Interviewer: What surface of the target does the binder cover?

Designer: A largely helical patch, with adjoining loops and strand residues, on a flavodoxin-like domain-containing protein from Faecalicoccus. None of these binders has been made or assayed, so every structure and binding effect is a prediction.

Interviewer: The target sequence is: MSKKALIVYYSQGSSVAHLKDLILNAVDADVCRIEALEPYPEDHASLVKTVNAQVQKGVDPAYKPVSVDISSYDTIFVGTPNWSGTLALPLRTFLKEHDFANKKVLPFLSHGGAGIENIEKDLHALCPSATICEPFMIQGQTDEETEADLNVWLYANAPDCIE

The binder is a nanobody, starting as: QVQLVESGGGVVQPGRSLRLSCAASGFTISDYKMGWYRQAPGKQRELVAIINRRSRRTNYADSVKGRFTISRDNSKNTMYLQMNSLKPEDTAVYYCAAFRFLGPPNWKRYWGQGTQVTVSS

Computed backbone of the complex, before any changes:
Amino acid sequence: MSKKALIVYYSQGSSVAHLKDLILNAVDADVCRIEALEPYPEDHASLVKTVNAQVQKGVDPAYKPVSVDISSYDTIFVGTPNWSGTLALPLRTFLKEHDFANKKVLPFLSHGGAGIENIEKDLHALCPSATICEPFMIQGQTDEETEADLNVWLYANAPDCIE
Amino acid sequence: QVQLVESGGGVVQPGRSLRLSCAASGFTISDYKMGWYRQAPGKQRELVAIINRRSRRTNYADSVKGRFTISRDNSKNTMYLQMNSLKPEDTAVYYCAAFRFLGPPNWKRYWGQGTQVTVSS
Repeated sequence: MSKKALIVYYSQGSSVAHLKDLILNAVDADVCRIEALEPYPEDHASLVKTVNAQVQKGVDPAYKPVSVDISSYDTIFVGTPNWSGTLALPLRTFLKEHDFANKKVLPFLSHGGAGIENIEKDLHALCPSATICEPFMIQGQTDEETEADLNVWLYANAPDCIE
Repeated sequence: QVQLVESGGGVVQPGRSLRLSCAASGFTISDYKMGWYRQAPGKQRELVAIINRRSRRTNYADSVKGRFTISRDNSKNTMYLQMNSLKPEDTAVYYCAAFRFLGPPNWKRYWGQGTQVTVSS
């Protein structure tokens, strides 16, 4: 019998949302989308400028209220773009506000070319006492190989959630 | 031969309902996670609804929650999508899909041919 996981994610474009859909094809999970309370610009240059300023000032931007009980899950997927070397900032706010002790955290992310940078380190800081698994990451958008690669990663890291 | 065949698409006015069916042959849907996807012109295919094989738990795209209901009837080897309160943005080709994980690197994925849903005044 498969265990039910939780997917918590932030997606500005489509890449992280598509990874979430691919995870749902394979695992039994509830989904919690984090949305910024104050929307970010859709224009890439404006987005980068806004995020950089917030990171430099140490801002924890608010997210729209969600109804989720972290204690109900043993396995939690955390999906994020790479924003200025870290997680999407509203998602960071969510992670700071919840207790992930004794949870298995499976990161999945998209990046523009810089790789993971500080995301794994920041997850360890945001989710102390959680087991942070090897991240799954893509550059840019999903492609024909993404689902096969993702399924190998799921089997290695969350076999008990596969449905 | 494995086949998934969608039916029930058509042209309807906003606010009306449609029920899509996905009949499977060549395999038993009770062994598969089942889903509905859609693709509007010029857009990527997106997940609409998924239903687990054992737990029967469902998940929906945010844009359709409360309006669409996925179900399965294993005795008829058929999956359904009840679409209520249709909006113009629901216009798309709708595909049914079946998924089964057999252990790495093996999984099975089957797709139907699609059925057009058009919501316009």

Numbering runs sequentially along each chain. What does F101->Y do in the binder's CDR3?

Designer: Predicted affinity falls, so F101 stays. Tyrosine adds a hydroxyl to the ring, but neither version has a reliable position on the target, so contacts cannot explain the loss.

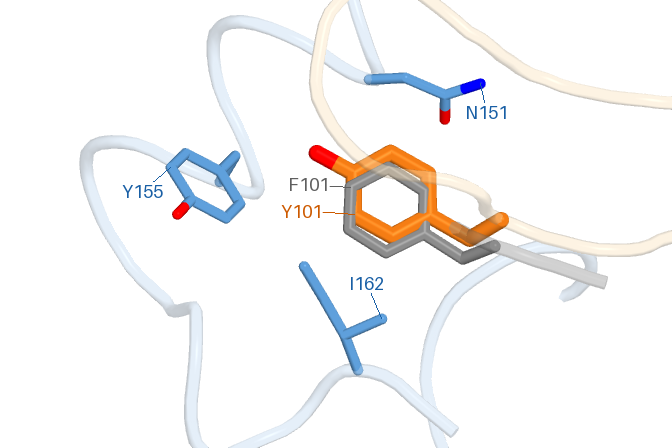
F101->Y with target N151, Y155 and I162, showing the old side chain in gray, the new in orange and target residues in blue. Dashes in these pictures mark polar contacts in a single prediction; the text goes by what most predictions agree on, which may be fewer bonds.

Interviewer: What about N52->H, in CDR2?

Designer: Predicted affinity holds about level. The parent sequence, meaning the best so far, has no dependable contacts to compare, while H52 lies against target D28 and E163 and hydrogen bonds to the latter. That brings no advantage, and N52 stays.

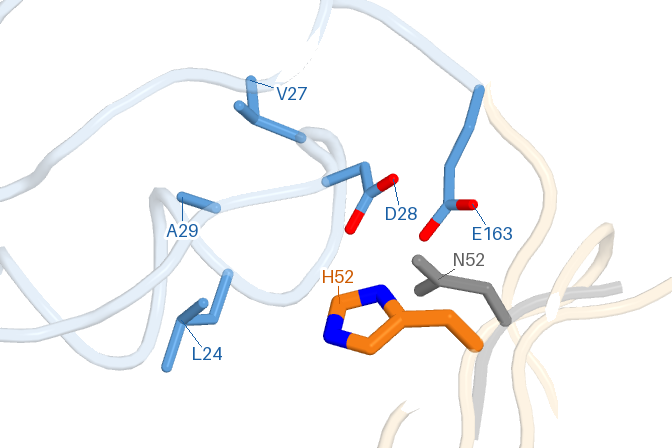
N52->H with target L24, D28 and E163.

Interviewer: And N52->H together with P104->L in CDR3?

Designer: The pair lowers predicted affinity and is dropped. Since the histidine alone is neutral, the cost probably comes from replacing the rigid proline with leucine in this background. The candidate's placement is too uncertain to say why.

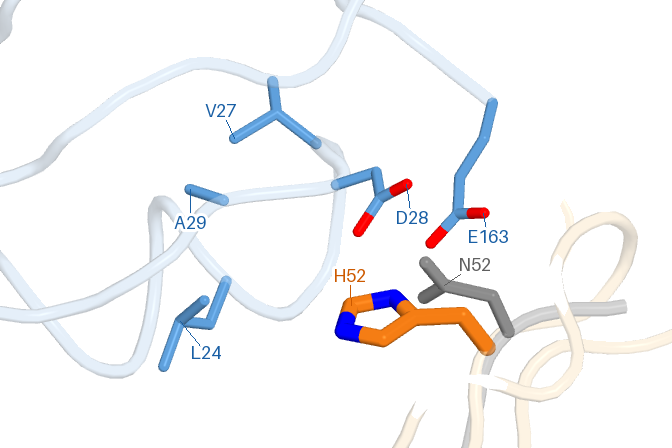
N52->H in the paired candidate, with target L24, D28 and E163.

Interviewer: How does R54->K fare in CDR2?

Designer: Predicted affinity is essentially unchanged, and R54 remains. Both side chains are long and positive, and neither version docks clearly enough to assign contacts.

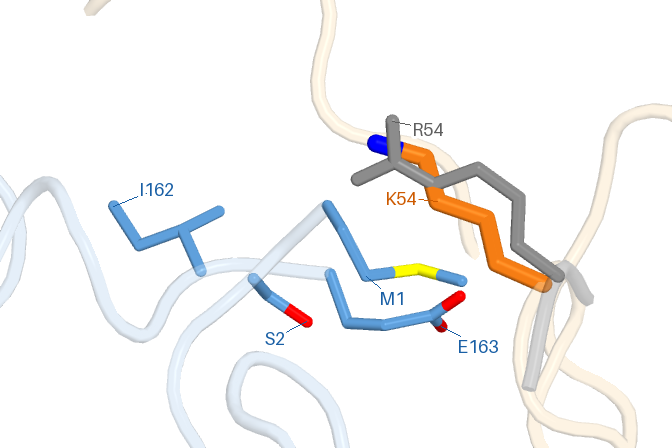
R54->K with target M1, S2, I162 and E163.

Interviewer: And R57->M, in the same loop?

Designer: Predicted affinity falls, so the arginine stays. Methionine removes a positive charge, which may matter near acidic target residues, though neither version has a trustworthy placement to confirm it.

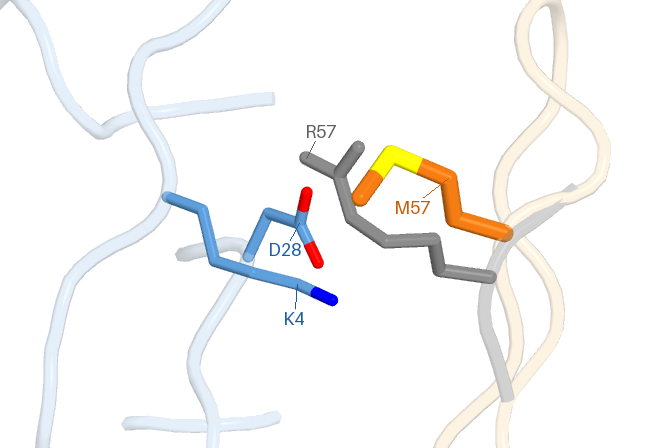
R57->M with target K4 and D28.

Interviewer: What happens with I50->L in CDR2 plus F101->L in CDR3?

Designer: Predicted affinity rises, and this candidate becomes the parent sequence. The previously uncertain binder now settles into a defined position, with L50 against target L24, and L101 among target N151, Y155 and I162. Leucine's shape may suit these partly nonpolar spots, but the changes come together, so neither can take the credit alone.

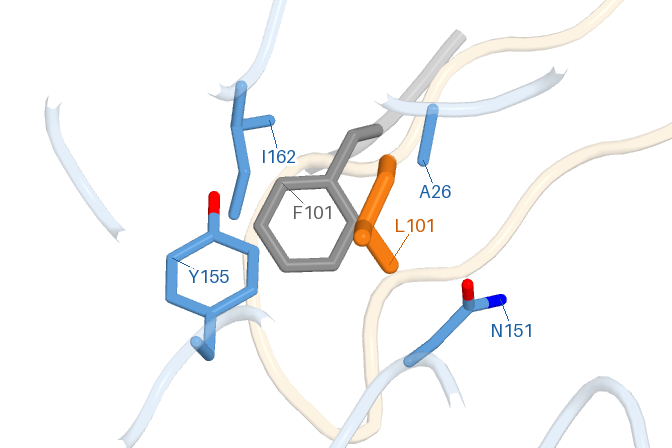
F101->L with target A26, N151, Y155 and I162.

Interviewer: What of F99->P with L101->V, both in CDR3?

Designer: Predicted affinity falls, and neither is kept. In the parent sequence, F99 touches target N25 and L101 reaches target N151, Y155 and I162, whereas this candidate has no reliable placement. Proline removes the aromatic ring and constrains the backbone, and valine has a shorter reach, so either could be responsible.

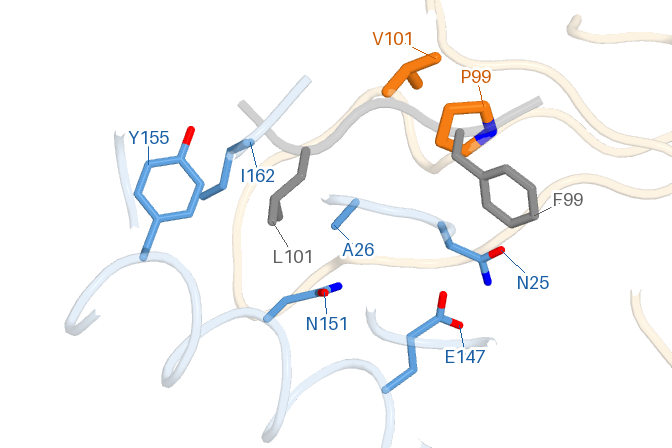
L101->V and F99->P laid onto the earlier design's pose, with target N25, N151, Y155 and I162.

Interviewer: And P105->Y, further along CDR3?

Designer: Predicted affinity rises sharply, and Y105 joins the parent sequence. The proline makes no lasting contact, while tyrosine rests on target V152. Elsewhere, binder L101 trades target Y155 for A26, and binder W107 gains target A148. The ring probably covers a nonpolar patch, and removing proline may also let the loop settle differently.

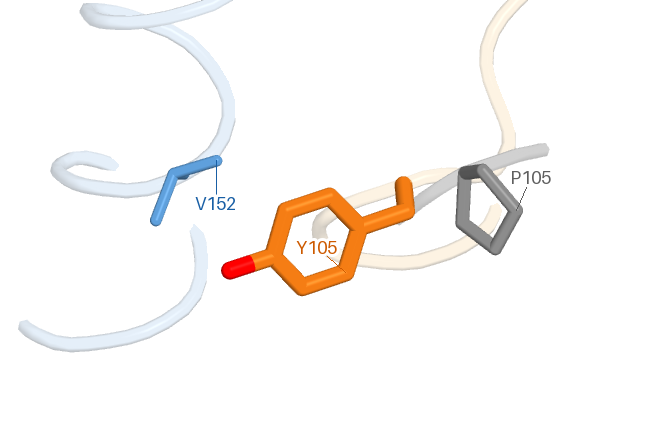
P105->Y with target V152.

Interviewer: What does L50->R do in CDR2?

Designer: It brings a large fall in predicted affinity, so L50 stays. Arginine still touches target L24 and adds a hydrogen bond to N25, while binder K33 gains a salt bridge to target E163. However, the binder's framework loses the hydrogen bond from Y37 to target N25 and the packing of Q44 on target H18. Arginine may be competing with Y37, while putting a charge beside a nonpolar residue.

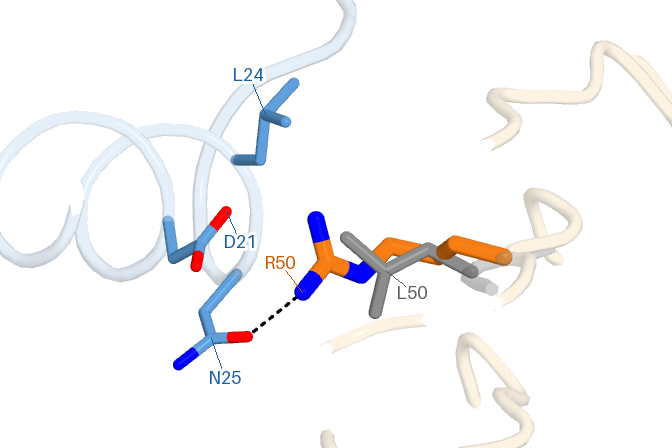
L50->R with target D21, L24 and N25.

Interviewer: How about K33->D, in CDR1?

Designer: Predicted affinity falls, and lysine is retained. K33 hydrogen bonds to the backbone of target L24 and V27 and lies against N25. With aspartate, the binder sits differently, and D33 instead touches and hydrogen bonds to target Y155. A short, negative side chain cannot donate to backbone carbonyls, so an anchor is probably lost.

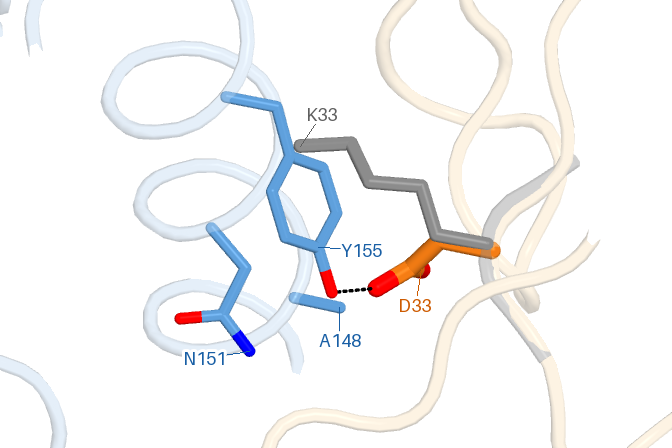
K33->D with the old binder laid onto the new pose, beside target A148, N151 and Y155.

Interviewer: And G103->R with W107->F, in CDR3?

Designer: Predicted affinity falls steeply, and both are discarded. Position 103 only grazes target Y155 either way. W107 covers target E147, A148 and N151, while the smaller phenylalanine misses A148. That lost coverage could matter, as could the loss of glycine's backbone freedom, but the pair does not separate them.

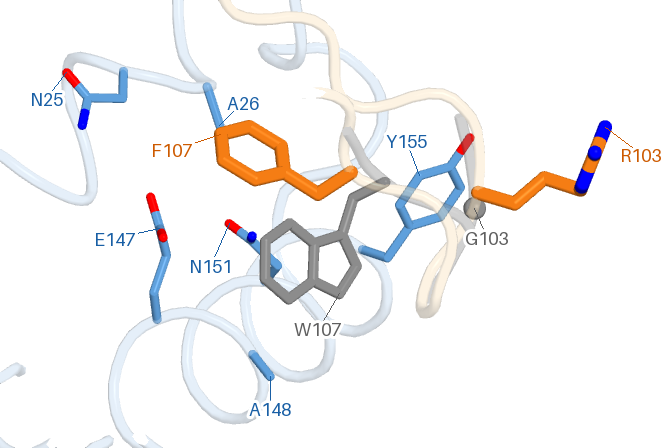
W107->F and G103->R with target E147, A148, N151 and Y155.

Interviewer: What about R53->G in CDR2 with P104->I in CDR3?

Designer: There is a large fall in predicted affinity, so the parent sequence stands. R53 lies against target E163 and makes a backbone hydrogen bond to it, whereas glycine hardly reaches it, although binder S55 picks up hydrogen bonds there. Isoleucine touches target V152 and Y155 just as proline does. The contacts point toward the missing arginine, but neither change is isolated.

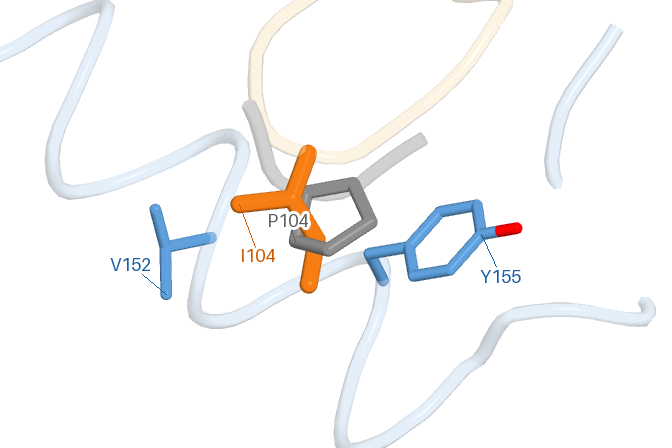
P104->I with target V152 and Y155.

Interviewer: And R53->K by itself?

Designer: Predicted affinity falls sharply, and R53 stays. Lysine keeps the charge, the packing and the backbone hydrogen bond with target E163, so local contacts do not explain it. Among several shifts elsewhere, binder W107 loses target E147 and N151. Arginine may help set how the whole binder sits.

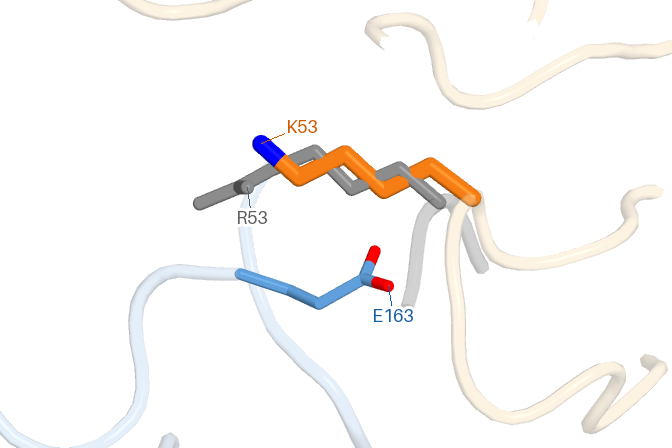
R53->K with target E163.

Interviewer: How does F99->D fare in CDR3?

Designer: It sends predicted affinity far down and is not kept. Phenylalanine rests against target N25, while aspartate holds no consistent contact. Binder Q44 also lets go of target H18, and binder L101 of target A26. Swapping a broad ring for a small charged group seems to loosen the interface beyond that position.

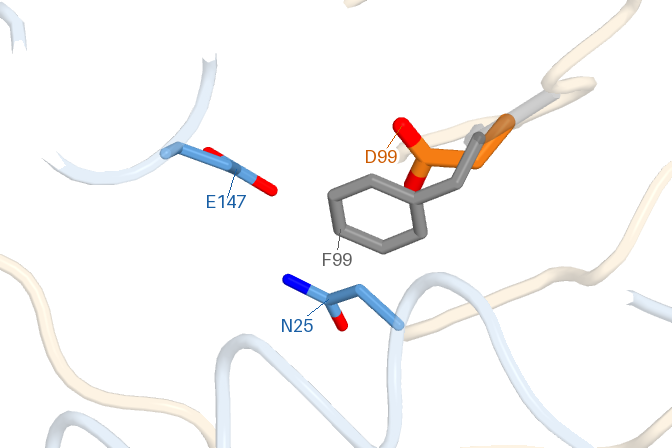
F99->D with target N25 and E147.

Interviewer: And P104->M, in the same loop?

Designer: Predicted affinity rises, making this the parent sequence. Methionine keeps proline's contacts with target V152 and Y155 and extends to A156. Its flexible, unbranched chain plausibly follows the helix surface further. Leucine and isoleucine appear here only alongside other changes, so they offer no clean comparison.

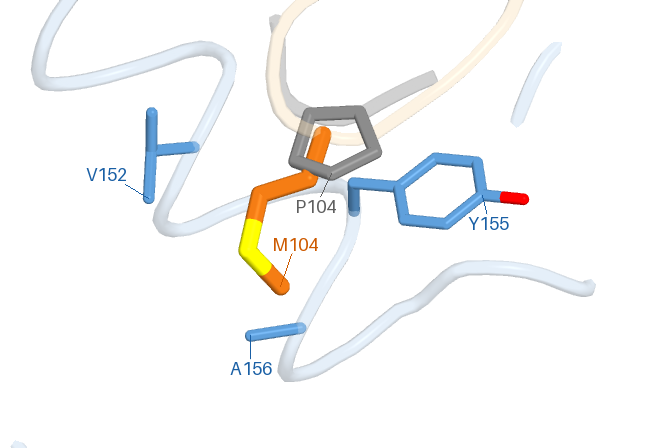
P104->M with target V152, Y155 and A156.

Interviewer: What does L101->H do nearby?

Designer: Predicted affinity falls a long way, so leucine stays. Histidine keeps target A26 and I162 but loses N151. Binder G103 gains a backbone hydrogen bond to target Y155, yet binder M104 and R109 lose their packing on target A156 and E147, respectively. A flat, polar ring probably fits this largely nonpolar spot poorly and shifts the loop.

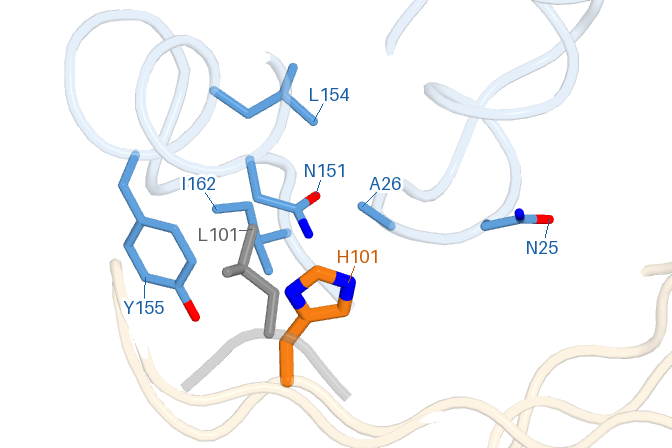
L101->H with target A26, N151, Y155 and I162.

Interviewer: Which candidate comes out best overall?

Designer: The one carrying I50->L, F101->L, P104->M and P105->Y. Its predicted affinity is far above that of the start, and its interface is modelled with confidence.

Its sequence is: QVQLVESGGGVVQPGRSLRLSCAASGFTISDYKMGWYRQAPGKQRELVALINRRSRRTNYADSVKGRFTISRDNSKNTMYLQMNSLKPEDTAVYYCAAFRLLGMYNWKRYWGQGTQVTVSS

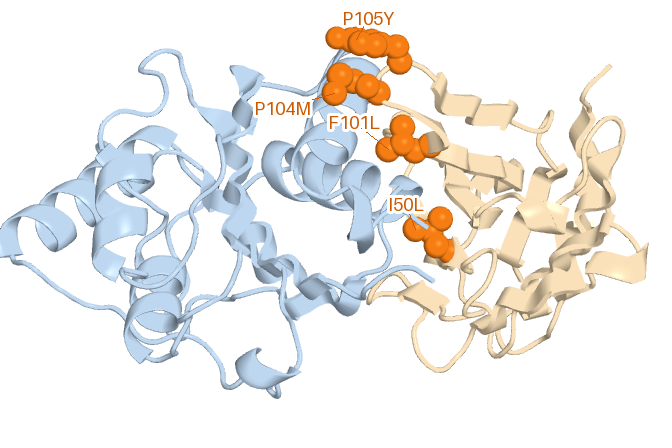
The final complex, with the target in pale blue, the binder in pale orange and side chains that differ from the start as orange spheres.

Interviewer: So what does this target want from a binder?

Designer: The predictions favor a CDR3 that spreads nonpolar and aromatic side chains over the target's helices. That means phenylalanine at binder position 99 against target N25, leucine at 101 among A26, N151 and I162, methionine at 104 reaching A156, tyrosine at 105 on V152, and tryptophan at 107 across E147, A148 and N151. In CDR2, leucine at 50 covers target L24.

Around these, they favor polar anchors. Binder K33 bonds to the target backbone, R53 holds target E163, R57 forms salt bridges with target D28 and D30, and R109 forms one with target E147. The framework's Y37 and Q44 hydrogen bond to target N25 and H18.

They disfavor arginine at binder position 50, aspartate at 33 or 99, polar rings at 101, methionine at 57 and even lysine at 53. Here, a new hydrogen bond is not expected to help when it costs contacts elsewhere.